A binder at this site has to satisfy exposed β-strand backbone while fitting among acidic, basic and hydrophobic side chains that lie close together. Any polar group that it takes out of water needs a new partner. The target is an S4 domain protein from Anaerococcus, possibly just one domain of it, and the binder is a 124-residue nanobody.

Target sequence: MRLDNLVSEFVNLSRSKAQTLIKRRLIKVNYQIIDNPSKIVEENSLISIRREGRFIFDKVIGKSKKDNYHIEYRKYK

Starting nanobody: QVQLVESGGGSVQAGGSLRLSCAASGSIASLGTVAWFRQAPGKGREGVAVIHNGPIYADAVKGRFTISQDNAKNTLYLQMNSLKPEDTAMYYCAAIEHHISSKGWNTPEYYAYWGQGTQVTVSS

Here is the predicted structure of the unmutated complex.
Amino acid sequence: MRLDNLVSEFVNLSRSKAQTLIKRRLIKVNYQIIDNPSKIVEENSLISIRREGRFIFDKVIGKSKKDNYHIEYRKYK
Amino acid sequence: QVQLVESGGGSVQAGGSLRLSCAASGSIASLGTVAWFRQAPGKGREGVAVIHNGPIYADAVKGRFTISQDNAKNTLYLQMNSLKPEDTAMYYCAAIEHHISSKGWNTPEYYAYWGQGTQVTVSS
């Protein structure tokens, strides 16, 4: 699952705006700053988004015909 | 376990309004995703509305239906205005503890908890 798609989903932003947040180094994946929007994020990873909270990407639960993954996730304070 | 109970269904003439309620037995705020589905005779269940980071609606109901949630009353609502005969269906509240992505919200198989449904009948 690409990081930019996850961030876009978690903060309800366009993928382009999510890429901007990632390039601004506002995102951590498993406690490490990741600034590559195309980073592949594995299931059960912790994604921290500055000022938005922490999220766990639990799993992919399905996929649309156009490569849109459907996911399950959790949000923390 | 979460139990969901829908109410507010009934018969109305075209152009009328109804407000559906979904009461949750547990804390609705602890559910990641809560949505409205409907099923017309001879058809599968289709998504109607969900609250995600704001409301998402099926195209057929945009501008006519409004979803809302009252955590203090532990209740999800669906305000249905300008009703059409095509809106005739059994309406269901569905939920799951985790968040479901904004893409895929309308897939019934992703939801763990379902109410019994409330019938909405719109006559011409």
């Amino acid at each position: 699952m690409r990081l930019d798609n996850l961030v876009s989903e978690f903060v309800n932003l366009s993928r382009s705006k999510a890429q901007t947040l990632i390039k601004r180094r506002l995102i951590k994946v498993n406690y490490q700053i990741i600034d590559n929007p195309s980073k592949i994020v594995e299931e059960n990873s912790l994604i921290s988004i500055r000022r938005e909270g922490r999220f766990i990407f639990d799993k992919v639960i399905g996929k649309s015909k156009k490569d849109n993954y459907h996911i399950e996730y959790r949000k923390y304070k | 376990q979460v139990q969901l109970v829908e109410s507010g269904g009934g018969s109305v003439q075209a152009g009328g309004s109804l407000r559906l309620s979904c009461a949750a037995s547990g804390s609705i705020a602890s559910l990641g995703t809560v949505a409205w589905f409907r099923q017309a005779p001879g058809k599968g269940r289709e998504g109607v509305a969900v609250i995600h980071n704001g409301p998402i609606y099926a195209d057929a109901v945009k501008g006519r239906f409004t979803i809302s949630q009252d955590n203090a009353k532990n209740t999800l609502y669906l305000q249905m205005n300008s009703l059409k005969p095509e809106d005739t269906a059994m309406y269901y509240c569905a939920a799951i503890e985790h968040h479901i992505s904004s893409k895929g919200w309308n897939t019934p198989e992703y939801y763990a908890y379902w109410g019994q449904g409330t019938q909405v009948t719109v006559s011409s």

All structures and all shifts in binding described here are computed, and none has been checked by measurement. Residues are numbered sequentially along each chain, with no antibody numbering scheme.

In the starting model, CDR3 does most of the touching. Binder H99 and S101 pair backbone to backbone with target Y73 and I71, while binder H98, I100, S102, K103 and Y110 contact the side chains around that strand. From CDR2, binder H52 and N53 reach target E9, Y73 and N12. Each mutant is made from the incumbent, the best design so far, and is compared with it. All changes are in the binder.

G104->D is predicted to diminish binding sharply. Glycine at this CDR3 position only grazes target H70, and with aspartate there is no reliable pose from which to read contacts. The loop may need glycine's backbone freedom or its lack of bulk, but the faint original contact does not explain the loss. The starting design remains the incumbent.

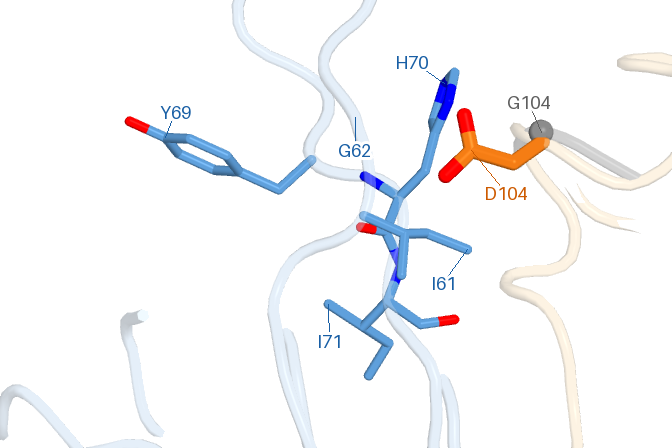
G104->D laid onto the earlier design's pose near target I61, H70 and I71, with the old residue gray, the new one orange and target residues blue. Only one of the repeated predictions is pictured each time, with dashes for its possible hydrogen bonds; the text follows the consensus of the predictions, so the two can differ.

For S101->I, the predicted effect is strongly negative. The serine rests against target E9 and hydrogen bonds to the backbone of I71, in addition to their main-chain pairing. Isoleucine gives no dependable pose. A branched hydrocarbon plausibly fits badly in a spot that holds a small polar group against the strand.

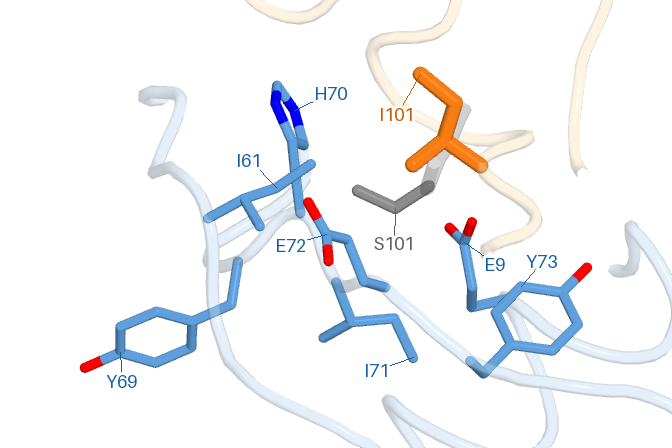
S101->I with target E9, H70, I71 and Y73.

Y110->F is predicted to diminish binding by a wide margin. This CDR3 tyrosine lies against target I61 and H70 and hydrogen bonds to H70. Phenylalanine keeps the ring, yet the complex cannot be placed with confidence. Since only the hydroxyl is missing, the hydrogen bond probably matters.

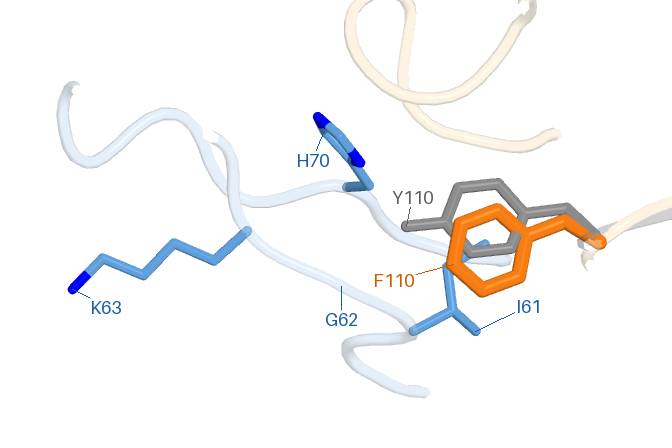
Y110->F laid onto the earlier design's pose, beside target I61 and H70.

The predicted effect of H98->G is large and negative. The histidine in CDR3 leans on target E72 and R74, and without its side chain no trustworthy pose emerges. Lost packing could be responsible, as could a floppier backbone just before the strand pairing.

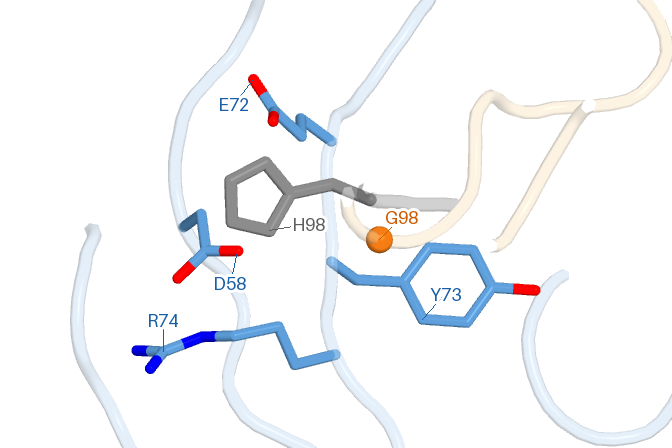
H98->G beside target D58, E72 and R74.

Y110->N is also predicted to diminish binding heavily, and its pose is uncertain. Asparagine can form hydrogen bonds, but it is probably too short to reach target H70 as tyrosine does, and it offers I61 little nonpolar surface.

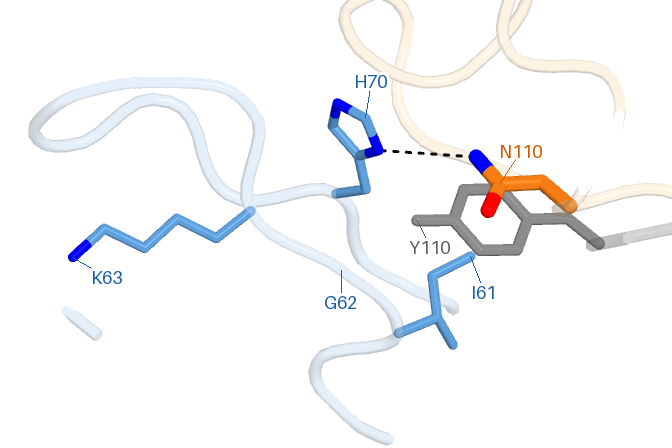
Y110->N with target I61, G62, K63 and H70.

With Y110->L, the predicted effect is again strongly negative. Leucine could in principle cover target I61, but it has neither a flat ring nor a polar tip for H70. No convincing pose results, which suggests that hydrophobicity alone is not enough here.

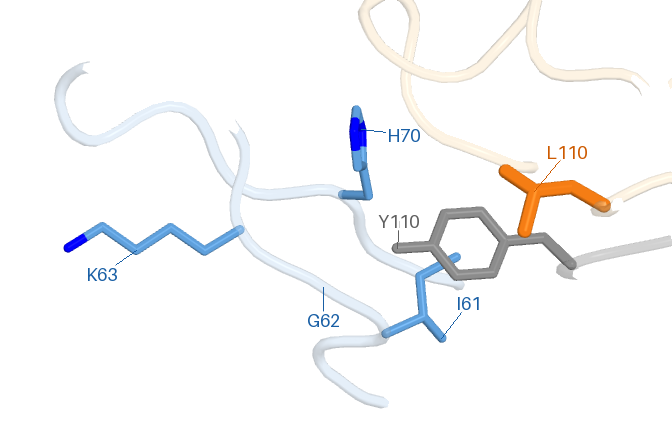
Y110->L near target I61 and H70.

H99->D is predicted to diminish binding severely. The histidine pairs its backbone with target Y73 and lays its ring against Y73 and R74. Aspartate might seem a good match for nearby R74 and K75, yet the model finds no secure arrangement. A short carboxylate likely replaces the ring's packing poorly, and aspartate is also a weak strand former.

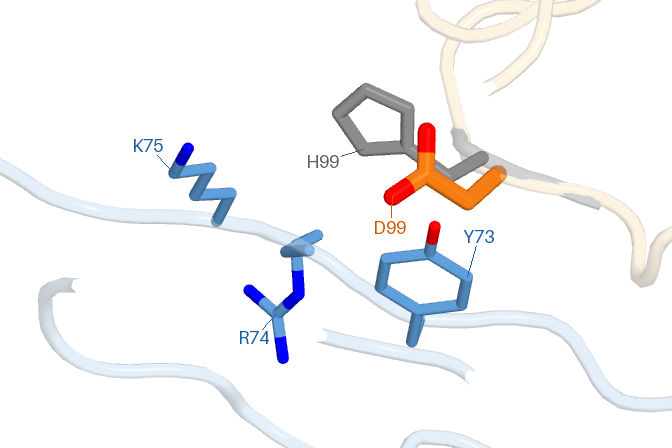
H99->D laid onto the earlier design's pose, by target Y73, R74 and K75.

S101->E has a large negative predicted effect. No reliable pose survives to show what becomes of serine's bonds to target I71. Glutamate is considerably longer and would bring a negative charge close to target E9, so crowding and repulsion may both contribute.

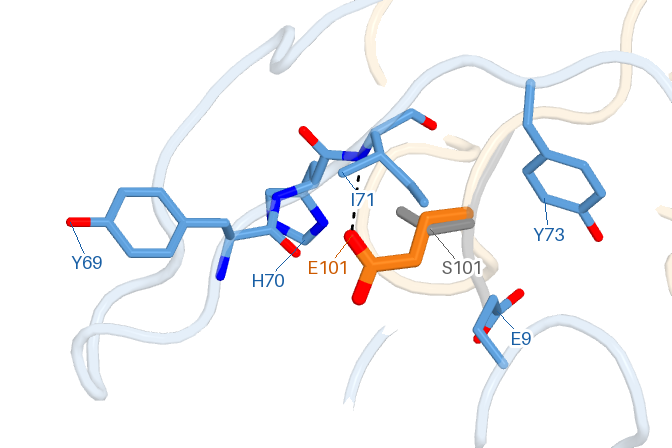
S101->E among target E9, H70, I71 and Y73.

H52->F is predicted to diminish binding, plainly but not drastically. The CDR2 histidine hydrogen bonds to target E9 and Y73, whereas phenylalanine keeps no persistent contact with the target. Elsewhere, binder S101 gains packing against target H70. The missing bonds need not be the cause, since a bulky nonpolar ring may simply be an awkward neighbour for the E9 carboxylate.

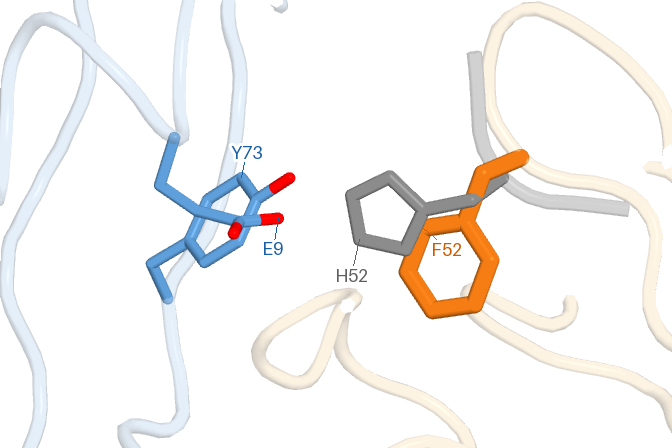
H52->F opposite target E9 and Y73.

The predicted effect of S101->K is strongly negative. Lysine is opposite in charge to target E9, but it yields no credible pose in place of serine's close fit against I71. With isoleucine, glutamate and lysine all faring badly, limited room is a likelier common cause than charge.

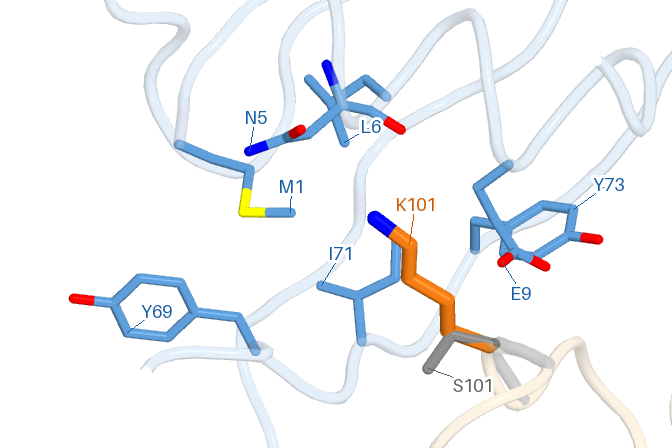
S101->K laid onto the earlier design's pose, among target N5, L6, E9, I71 and Y73.

H98->R is predicted to boost binding greatly. Arginine keeps the histidine's packing against target E72 and R74 and extends to D58, where it packs and forms a salt bridge. Its length and positive charge appear well suited to this acidic pair, enough to outweigh the nearby like charge of R74. This mutant becomes the incumbent, and R98 is carried forward.

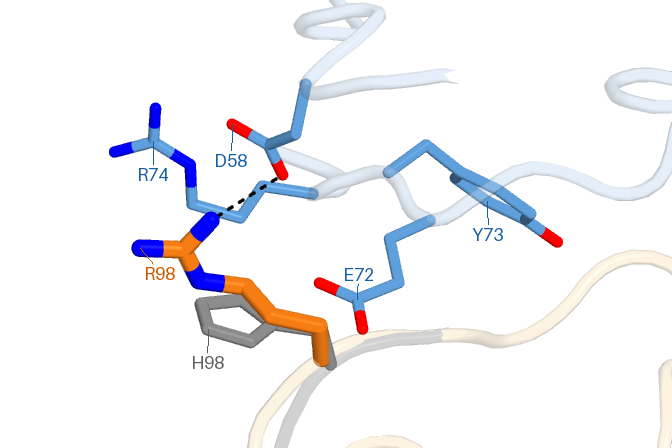
H98->R with target D58, E72 and R74.

Against the new incumbent, S101->D is predicted to diminish binding clearly. Aspartate retains serine's hydrogen bonds to the backbone of target I71 and packs against E9, H70 and I71. It also puts a carboxylate next to that of E9, which probably costs more than the added packing returns. The pose may survive because aspartate is short, though R98 is now present too, so this is not a clean comparison with the earlier changes at 101.

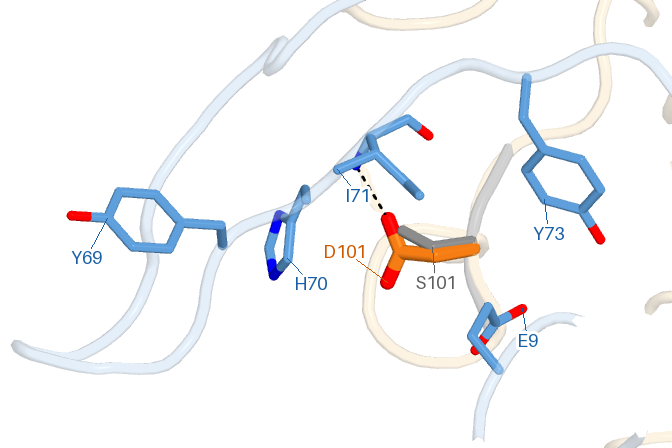
S101->D beside target E9, H70 and I71.

For I100->V, the predicted effect is plainly negative. The CDR3 isoleucine packs against target I61, while valine, one carbon smaller, only brushes I61, I71 and Y73. Binder S101 picks up packing on I71, evidently without making up the difference. The hydrophobic contact with I61 seems to need isoleucine's full reach.

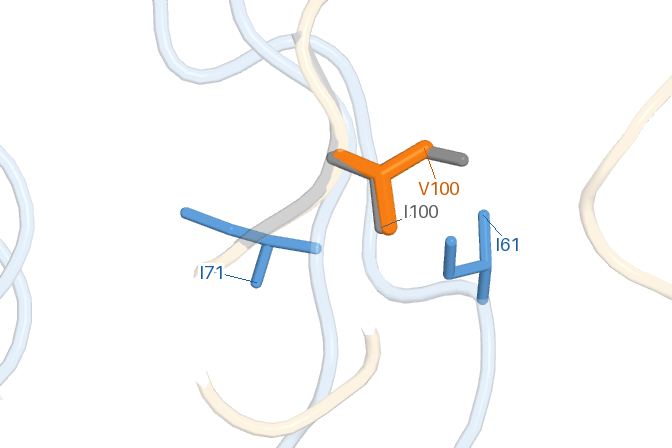
I100->V near target I61 and I71.

S102->K leaves predicted binding essentially unchanged. The CDR3 serine hydrogen bonds to target E9 through both backbone and side chain. Lysine keeps the backbone bond and trades the other for packing on E9 and a hydrogen bond to N12, with no salt bridge appearing. The exchange looks even, and the incumbent keeps its serine.

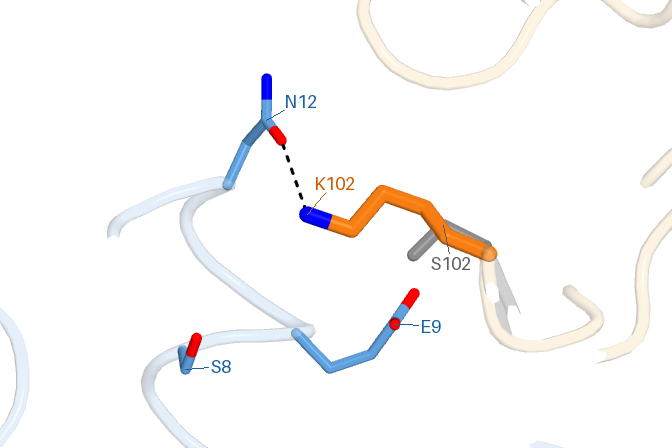
S102->K with target S8, E9 and N12.

Y110->R is predicted to diminish binding steeply. Arginine is long and can donate hydrogen bonds, but no reliable pose forms to replace tyrosine's contacts with target I61 and H70, even with R98 present. Taken with phenylalanine, asparagine and leucine, this suggests that the position needs ring and hydroxyl together.

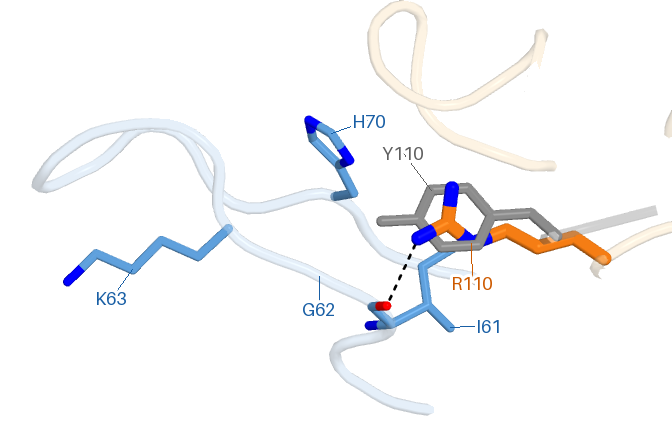
Y110->R alongside target I61, K63 and H70.

The predicted effect of R98->Q is large and negative. Glutamine still packs against target E72, but loses the salt bridge and packing with D58 as well as the contact with R74. Removing the like-charge encounter with R74 does not compensate. This supports the inference that arginine's benefit comes from carrying a positive charge as far as D58.

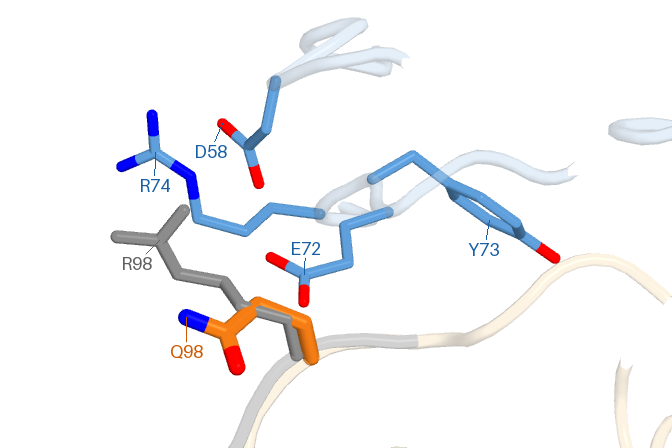
R98->Q beside target D58, E72 and R74.

H99->F is predicted to be about neutral for binding. Phenylalanine preserves the backbone pairing with target Y73 and the packing on Y73 and R74, and it adds K75. Meanwhile binder R98 loses its packing against D58, which may offset that gain. Given the result with aspartate, a flat ring seems to matter more here than histidine's nitrogens. The incumbent keeps H99.

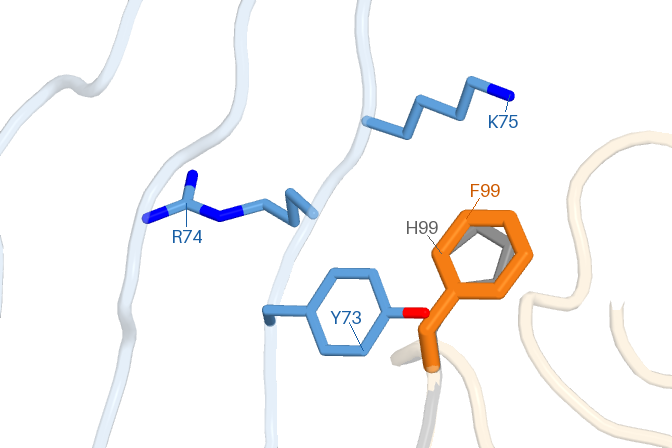
H99->F with target Y73, R74 and K75.

H52->G makes no appreciable difference to predicted binding. The hydrogen bonds to target E9 and Y73 disappear and glycine has no lasting contact, but binder N53 gains a hydrogen bond to the backbone of E9. The histidine's bonds thus appear dispensable or replaceable, which points to phenylalanine's nonpolar bulk as its likely problem. The change is not carried forward.

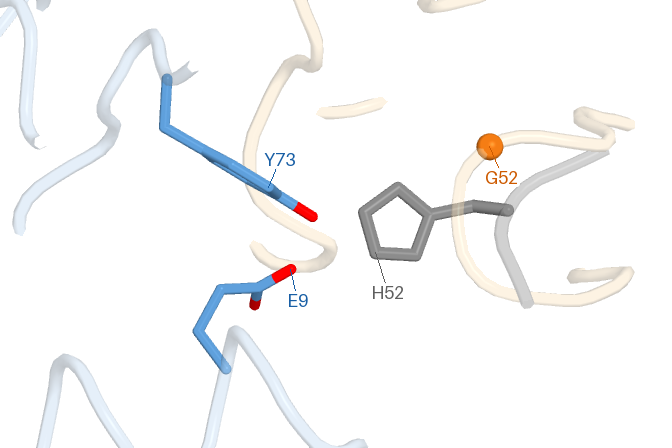
H52->G opposite target E9 and Y73.

K103->D is predicted to boost binding clearly. In the incumbent, this CDR3 lysine hydrogen bonds to target N68. Aspartate instead bonds to S64 and H70, and its backbone also bonds to H70, while binder S101 shifts its packing from E9 to H70. The short carboxylate seems to fasten the loop to these polar side chains well enough to offset the like charge of nearby E9. This mutant becomes the incumbent.

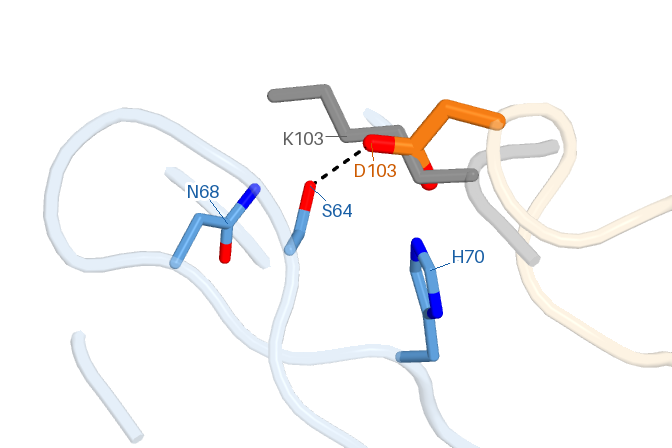
K103->D with target S64, N68 and H70.

The best design overall is H98->R + K103->D. Its modelled interface is confident, and its predicted binding is far better than that of the starting nanobody.

Final nanobody: QVQLVESGGGSVQAGGSLRLSCAASGSIASLGTVAWFRQAPGKGREGVAVIHNGPIYADAVKGRFTISQDNAKNTLYLQMNSLKPEDTAMYYCAAIERHISSDGWNTPEYYAYWGQGTQVTVSS

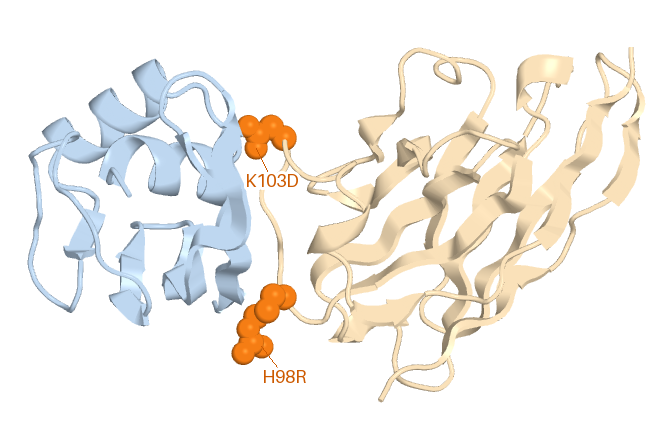
The whole final complex, with the target pale blue, the binder pale orange and the side chains that differ from the start shown as orange spheres.

The predictions favor a CDR3 that pairs its backbone with target I71 and Y73 and is secured on either side. Binder position 98 does best with arginine, long and positive enough to reach target D58, and position 103 gains from an aspartate that bonds to target S64 and H70. Between them, 99 suits a ring such as histidine or phenylalanine, 100 needs isoleucine's reach to target I61, and 101 does best as a small, neutral serine. Tyrosine at 110 supplies both packing and a hydrogen bond to target H70, and glycine at 104 is worth keeping. There is more latitude at 102, which takes serine or lysine, and at 52, which takes histidine or glycine.

The predictions argue against bulk or charge at 101, aspartate at 99 or 104, valine at 100, glycine or glutamine at 98, phenylalanine at 52, and every replacement tried at 110. A nearby charge on the target is a poor guide by itself: the favored charged side chains are those that, in the model, reach a specific partner while leaving the strand pairing intact.